# Swapping side chains in a nanobody against an N-acetyltransferase

The target is an N-acetyltransferase from Actinomycetes, or possibly one domain of it: MTSQGTEESGTSDVSVTNDEAGQQYTASLDGESVGTAAYERSGDSIVFTHTVVEPAAEGRGVGSALVRHALDEAREQQLTVVPKCQFVAAYIERHPEYQDLTN

The starting binder is this nanobody: QVQLVESGGGLVQAGGSLRLSCTASGRISDNYTIAWFRQAPGKERDRVSAILLYNDKTWYHDSVKGRFTISRDNAKNTVYLQMNSLKPEDTAVYYCAARDAAYDGGDEYYDYWGQGTQVTVSS

Backbone model:
């Protein structure tokens, strides 16, 4: 009921930005931060360490939006992805188009 | 594999309190959200409260806000649901459940479930 009491604002689109100073991608819904994908840069590699979504935002595609955005940027920047985060590793396993990023 | 065991249910008078415990096998990774669900006979199972272990962010269903508190003891690998000011409509089987905190499936579903503990609130 509280999840149903969180009214849609007319869009359920997840917005993802890269907070480079904090070394994390941040997802927002309705102007509120609802999830993060933390990383560490090491030369030409990007190491994903944690991906989390707040309980109030469950079921809204936040985790996938974070990872898709981050992997697309890693490809654009020609980075090797090291998926220490289990969610990112599983995402790549399910989406073969990203498997070449892990060597 | 995570195994979850609930305890603390029972019979209580309206207005009373109970504390439920959910203990997990091994250490619970901070990658998990732990939630309490409840199901009364003939009703659908509803999420009552949740806690994200990464940062202790919590959520409460409106019907329990101000009466129920979710918390955890990381050293004991246990999540608690403190239930105060209990009402007969709180009567249900209560389940502890866990999911990867990043999971974003269309339909909400949790990967691991306890067997449930009965809470009965009498008038």
């Amino acid at each position: 009921m509280t999840s149903q009491g969180t009214e849609e604002s007319g869009t359920s689109d997840v917005s993802v930005t890269n907070d480079e100073a904090g070394q994390q991608y941040t997802a927002s819904l309705d102007g509120e931060s609802v999830g993060t994908a933390a990383y560490e840069r090491s030369g030409d590699s990007i190491v994903f360490t944690h991906t989390v979504v707040e309980p109030a935002a469950e079921g809204r595609g936040v985790g996938s939006a974070l990872v898709r955005h981050a992997l697309d940027e890693a490809r654009e920047q020609q980075l090797t992805v090291v998926p220490k985060c289990q969610f990112v590793a599983a995402y790549i396993e399910r989406h073969p188009e990203y498997q070449d990023l892990t060597n | 594999q995570v195994q979850l065991v609930e305890s603390g249910g029972g019979l209580v008078q309206a207005g009373g309190s109970l504390r439920l415990s959910c203990t997990a096998s091994g250490r619970i990774s901070d990658n998990y959200t732990i939630a309490w669900f409840r199901q009364a006979p003939g009703k659908e199972r509803d999420r009552v409260s949740a806690i994200l272990l990464y940062n202790d962010k919590t959520w409460y269903h409106d019907s329990v806000k101000g009466r129920f508190t979710i918390s955890r003891d990381n050293a004991k690998n246990t999540v608690y649901l403190q239930m105060n000011s209990l009402k007969p409509e709180d009567t249900a089987v209560y389940y502890c459940a866990a999911r990867d905190a990043a999971y974003d499936g269309g339909d909400e579903y949790y990967d691991y479930w306890g067997q449930g503990t009965q809470v009965t609130v009498s008038s």

Residues are numbered sequentially along each chain, with no antibody numbering scheme. Every structure and binding outcome here comes from prediction rather than measurement.

At the start, the binder's CDR2 lies against the target's H50, V52 and E54–A56. CDR3 pairs with the backbone of target V53 and reaches F87 and the beginning of a helix, around S64. Binder R47 and R99 form salt bridges with target E58. This design is the first running best.

## I51L

As far as predicted binding goes, I51L is beneficial. In CDR2, the binder's isoleucine only grazes target P55, and leucine makes no lasting contact. Target E58 also loses its packing with binder R99 and its hydrogen bond with binder Y110. The contacts do not explain the gain, but L51 is carried forward.

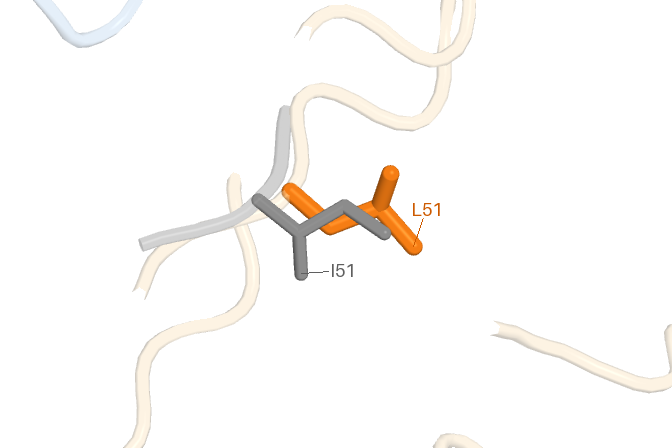
The I51L swap, with no target residue near enough to draw; close-ups show old side chains in gray, new ones in orange and target residues in blue. Throughout, dashed lines are the polar contacts of just the one model drawn; the description keeps to bonds found in a majority of the models.

## Y32F and D100N

Binding-wise, the Y32F/D100N variant is predicted to be severely impaired. CDR1 position 32 loses its faint touch on target Q86, and CDR3 position 100 loses its hydrogen bond to that glutamine. Binder D104 also lets go of target G61 and the S64 backbone. Weaker polar pairing around Q86 may contribute, though neither swap can be blamed alone.

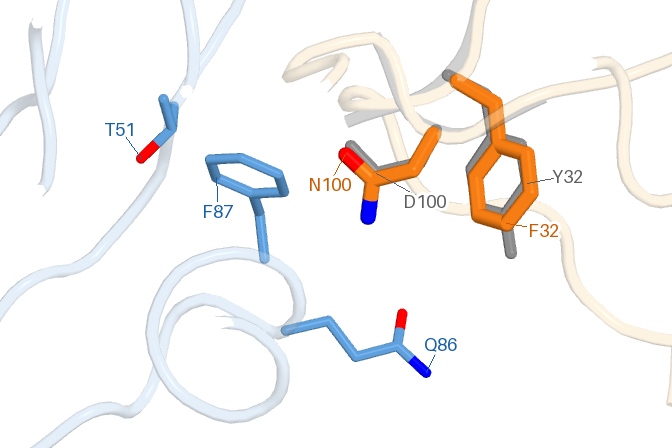
Y32F and D100N beside target T51, Q86 and F87.

## D30S

The D30S variant is expected to bind much less tightly than the running best. In CDR1, aspartate hydrogen-bonds to target H50, which the shorter, uncharged serine hardly reaches. The bond from binder D100 to target Q86 also disappears. Polar contacts gained elsewhere do not compensate, suggesting that the carboxylate helps anchor this loop.

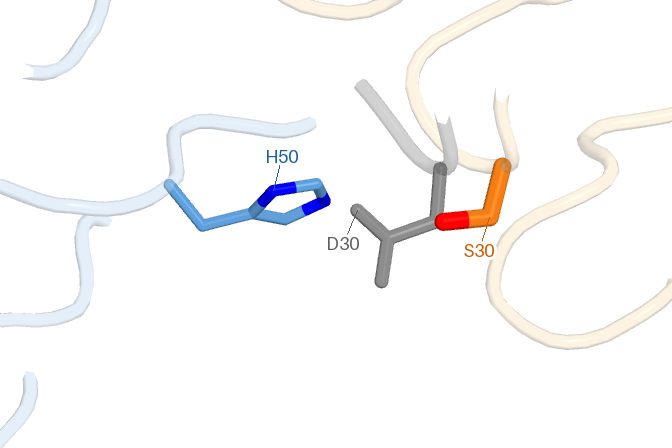
D30S beside target H50.

## N31S and Y54F

Together, N31S and Y54F are predicted to be highly detrimental to binding. CDR1 position 31 loses light contacts with target T49–T51. In CDR2, phenylalanine lacks tyrosine's hydroxyl and keeps target V52 but loses H50. The pose shifts, and binder L52 and A101 come off V52. The effects of the two swaps cannot be separated.

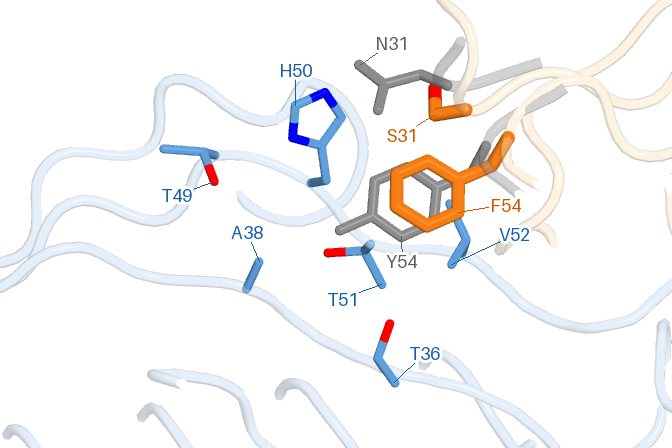
N31S and Y54F with target T49, H50, T51 and V52.

## Y54A

For predicted binding, Y54A is very damaging. The binder's tyrosine rests against target H50 and V52, while alanine's methyl holds neither. Hydrogen bonds from binder D30 to target H50 and binder D100 to target Q86 vanish too. Despite new packing on target P55 and E58, the strand seems to need the cover that tyrosine provides.

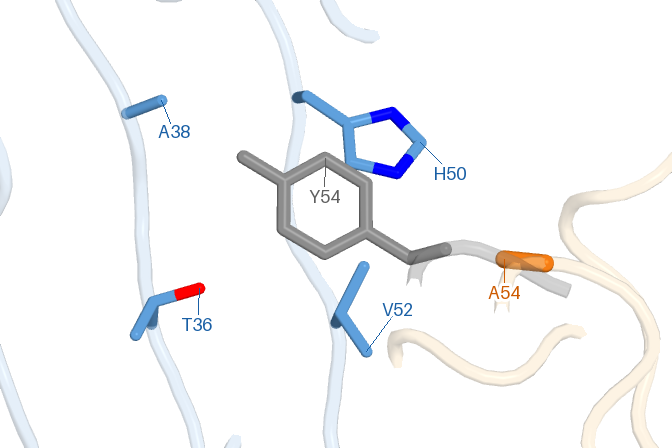
Y54A with target T36, A38, H50 and V52.

## L52I

Modelled binding improves with L52I. Both side chains sit against target V52 and P55, but isoleucine branches closer to the backbone, which may subtly reseat CDR2. Binder K57 trades packing for a salt bridge with target E54, while binder D30 and W59 gain packing on target H50 and P55, respectively. I52 joins L51 in the running best.

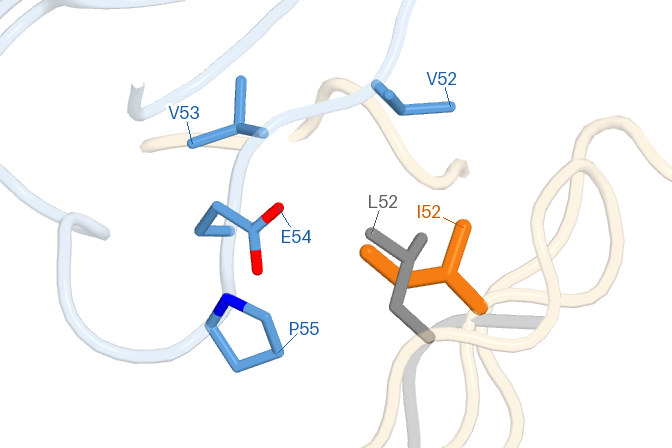
L52I beside target V52 through P55.

## G105P

The G105P variant is predicted to bind far less tightly than the running best. This CDR3 glycine shares a backbone hydrogen bond with target G59, whereas proline makes no stable contact. Neighboring binder D104 gains a bond to the G59 backbone and loses its bond to the backbone of target S64. Proline's rigid ring may distort the loop that positions D104.

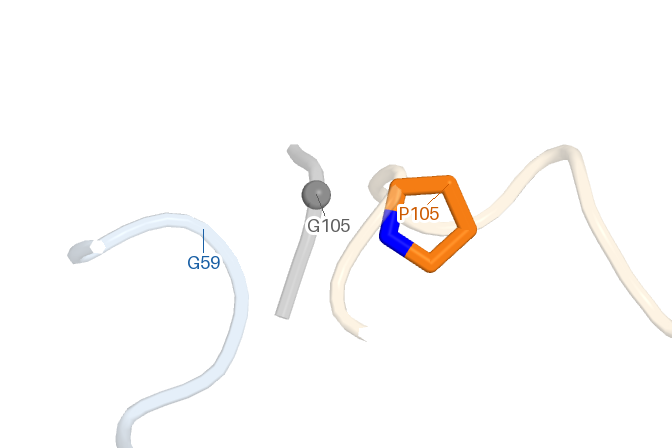
G105P beside target G59.

## Y32G

Relative to the running best, Y32G is expected to harm binding greatly. The binder's tyrosine only brushes target Q86, yet the glycine variant cannot be placed reliably on the target. That light contact explains little; perhaps the ring supports the binder's own loops.

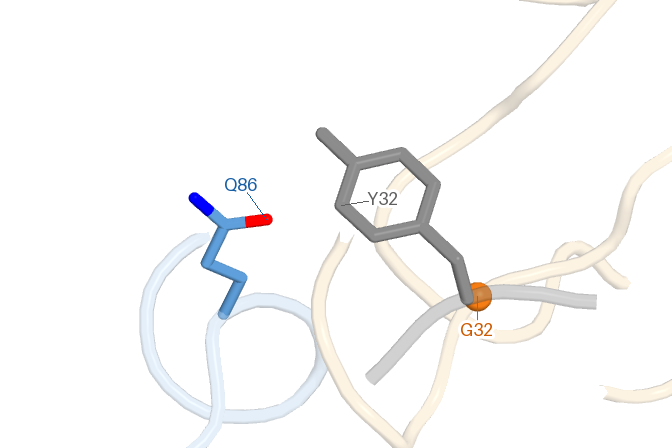
Y32G beside target Q86.

## A102W

As far as computed binding goes, A102W is detrimental. In CDR3, tryptophan retains alanine's contacts with target T51 and F87 and adds a backbone hydrogen bond with T51. However, binder D100 releases target Q86, and binder D104 loses the target's S64 backbone. The bulky ring appears to fit at its neighbors' expense.

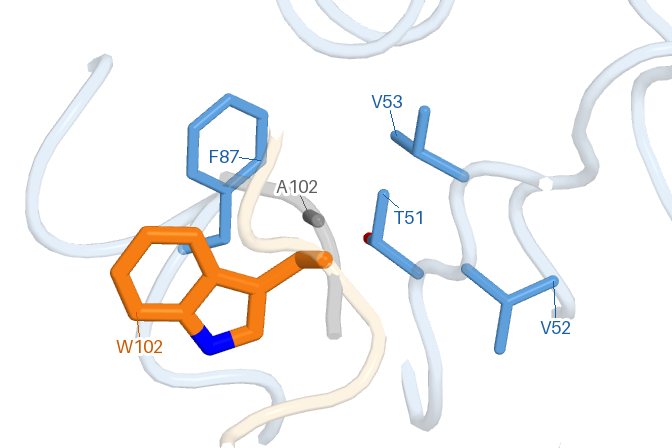
A102W with target T51, V52, V53 and F87.

## I52Y

Predicted binding is sharply impaired by I52Y. The binder's isoleucine nestles against target V52 and P55, but with tyrosine no dependable arrangement emerges. Since leucine and isoleucine both fit, this space probably suits an aliphatic side chain better than a long aromatic one.

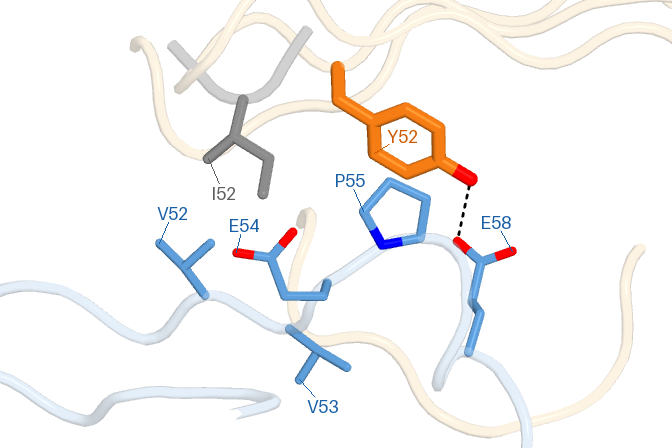
I52Y with target V52 through P55 and E58.

## D104N

The D104N variant is expected to bind less tightly than the running best. In CDR3, aspartate hydrogen-bonds to the backbone of target V62, G63 and S64. Asparagine keeps the contacts with target G59 and G61 but exchanges those helix backbone bonds for one to the S64 side chain. A helix's first turn exposes NH groups, which likely favor a carboxylate over a neutral amide.

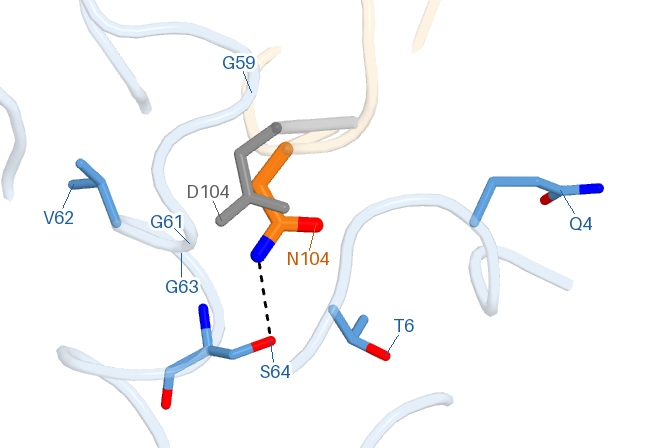
D104N with target G59 and G61 through S64.

## G105H

G105H is predicted to be roughly neutral for binding, and the running best keeps glycine. Histidine loses the backbone bond with target G59, merely skimming it and E58, and binder R47 loses its bond to target P55. The G59 bond therefore looks dispensable, which points to backbone restriction as proline's problem.

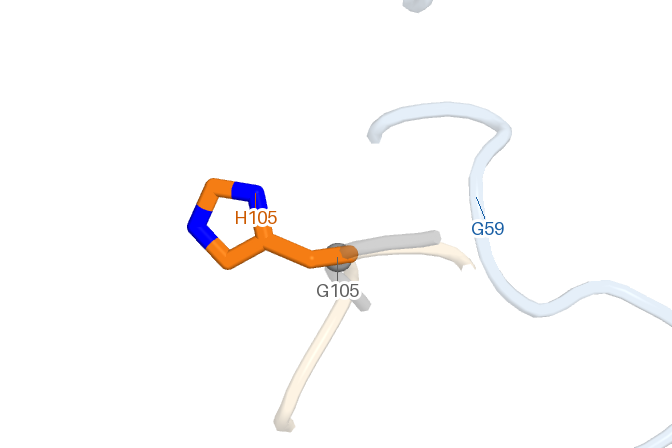
G105H beside target G59.

## Y54Q and D104A

For modelled binding, Y54Q with D104A is strongly detrimental. The binder gives up both the ring covering target H50 and V52 and the carboxylate facing V62–S64. Either loss could matter, but the variant has no trustworthy pose from which to read new contacts.

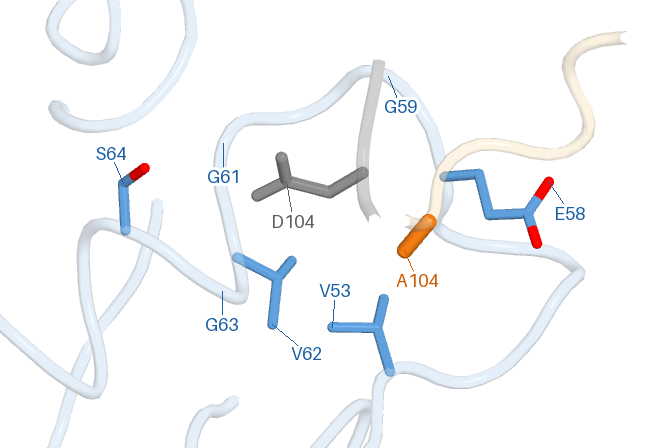
D104A, with the variant laid onto the earlier design's pose, near target G59 and G61 through S64.

## T33I and L51I

Binding-wise, the T33I/L51I variant is predicted to be much worse. In CDR1, I33 gains contact with target P55, while position 51 remains disengaged. Binder D100 loses target Q86, binder D104 loses the target's S64 backbone, and binder D107 approaches the like-charged target E58. Repulsion may contribute, but L51I also undoes an earlier gain, so T33I cannot be judged alone.

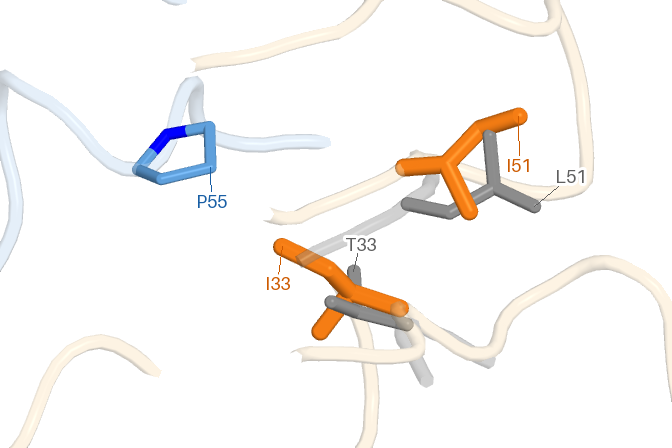
T33I and L51I with target P55.

## D100F

The D100F variant is computed to bind far more weakly than the running best. Phenylalanine still leans on target Q86, but its ring cannot replace aspartate's hydrogen bond. Binder G105 also loses its bond with target G59. Together with the design containing D100N, this suggests that Q86 prefers a carboxylate partner here.

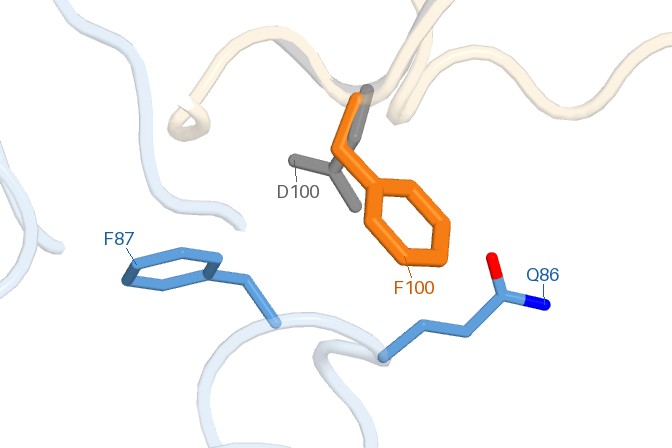
D100F beside target Q86 and F87.

## Y109I and Y110D

Relative to the running best, Y109I with Y110D is predicted to benefit binding. Neither CDR3 tyrosine holds the target steadily. I109 now settles against target Q86, F87 and A90, while D110 stays free of lasting contacts. Binder N31 and Y32 gain packing on Q86 as D100 loses it, and the bond from binder G105 to target G59 goes. The new hydrophobic contact is a plausible cause, though neither swap is tested alone. Both are kept.

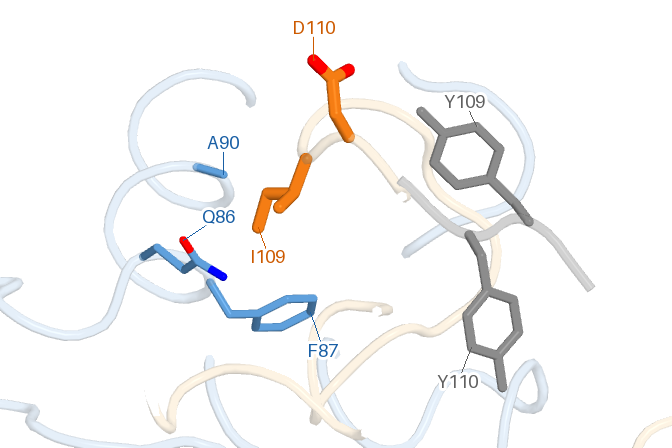
Y109I and Y110D, with the old binder laid onto the new pose, beside target Q86, F87 and A90.

## I51L, L52I, Y109I and Y110D together

The best design overall carries these four swaps: QVQLVESGGGLVQAGGSLRLSCTASGRISDNYTIAWFRQAPGKERDRVSALILYNDKTWYHDSVKGRFTISRDNAKNTVYLQMNSLKPEDTAVYYCAARDAAYDGGDEIDDYWGQGTQVTVSS

Its interface is modelled with confidence, and its predicted binding is far better than the starting nanobody's.

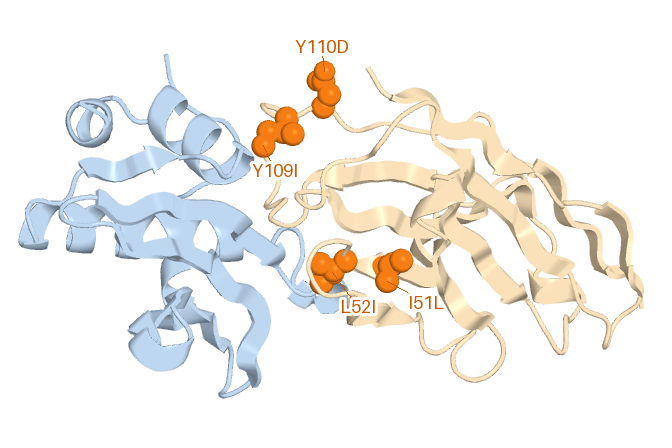
The whole final complex, with the target pale blue, the binder pale orange and side chains that differ from the start as orange spheres.

## What this target wants from a binder

Along target H50–P55, the predictions favor a hydrogen-bonding aspartate at binder position 30, a compact isoleucine at 52 and tyrosine's ring at 54. In CDR3, they favor aspartate at 100 for target Q86, a small residue at 102, and aspartate at 104 for the start of the target's V62–S64 helix.

The I109/D110 pair is favored too, with isoleucine against target F87 and A90, as is L51, for reasons the contacts leave unclear. Salt bridges complete the modelled interface, though no swap tests them directly: binder R47 and R99 meet target E58, binder K57 meets E54, and binder E108 meets R94.

The predictions argue against removing the binder's carboxylates at 30, 100 or 104, stripping the rings from 32 or 54, putting large aromatics at 52 or 102, and placing proline at 105.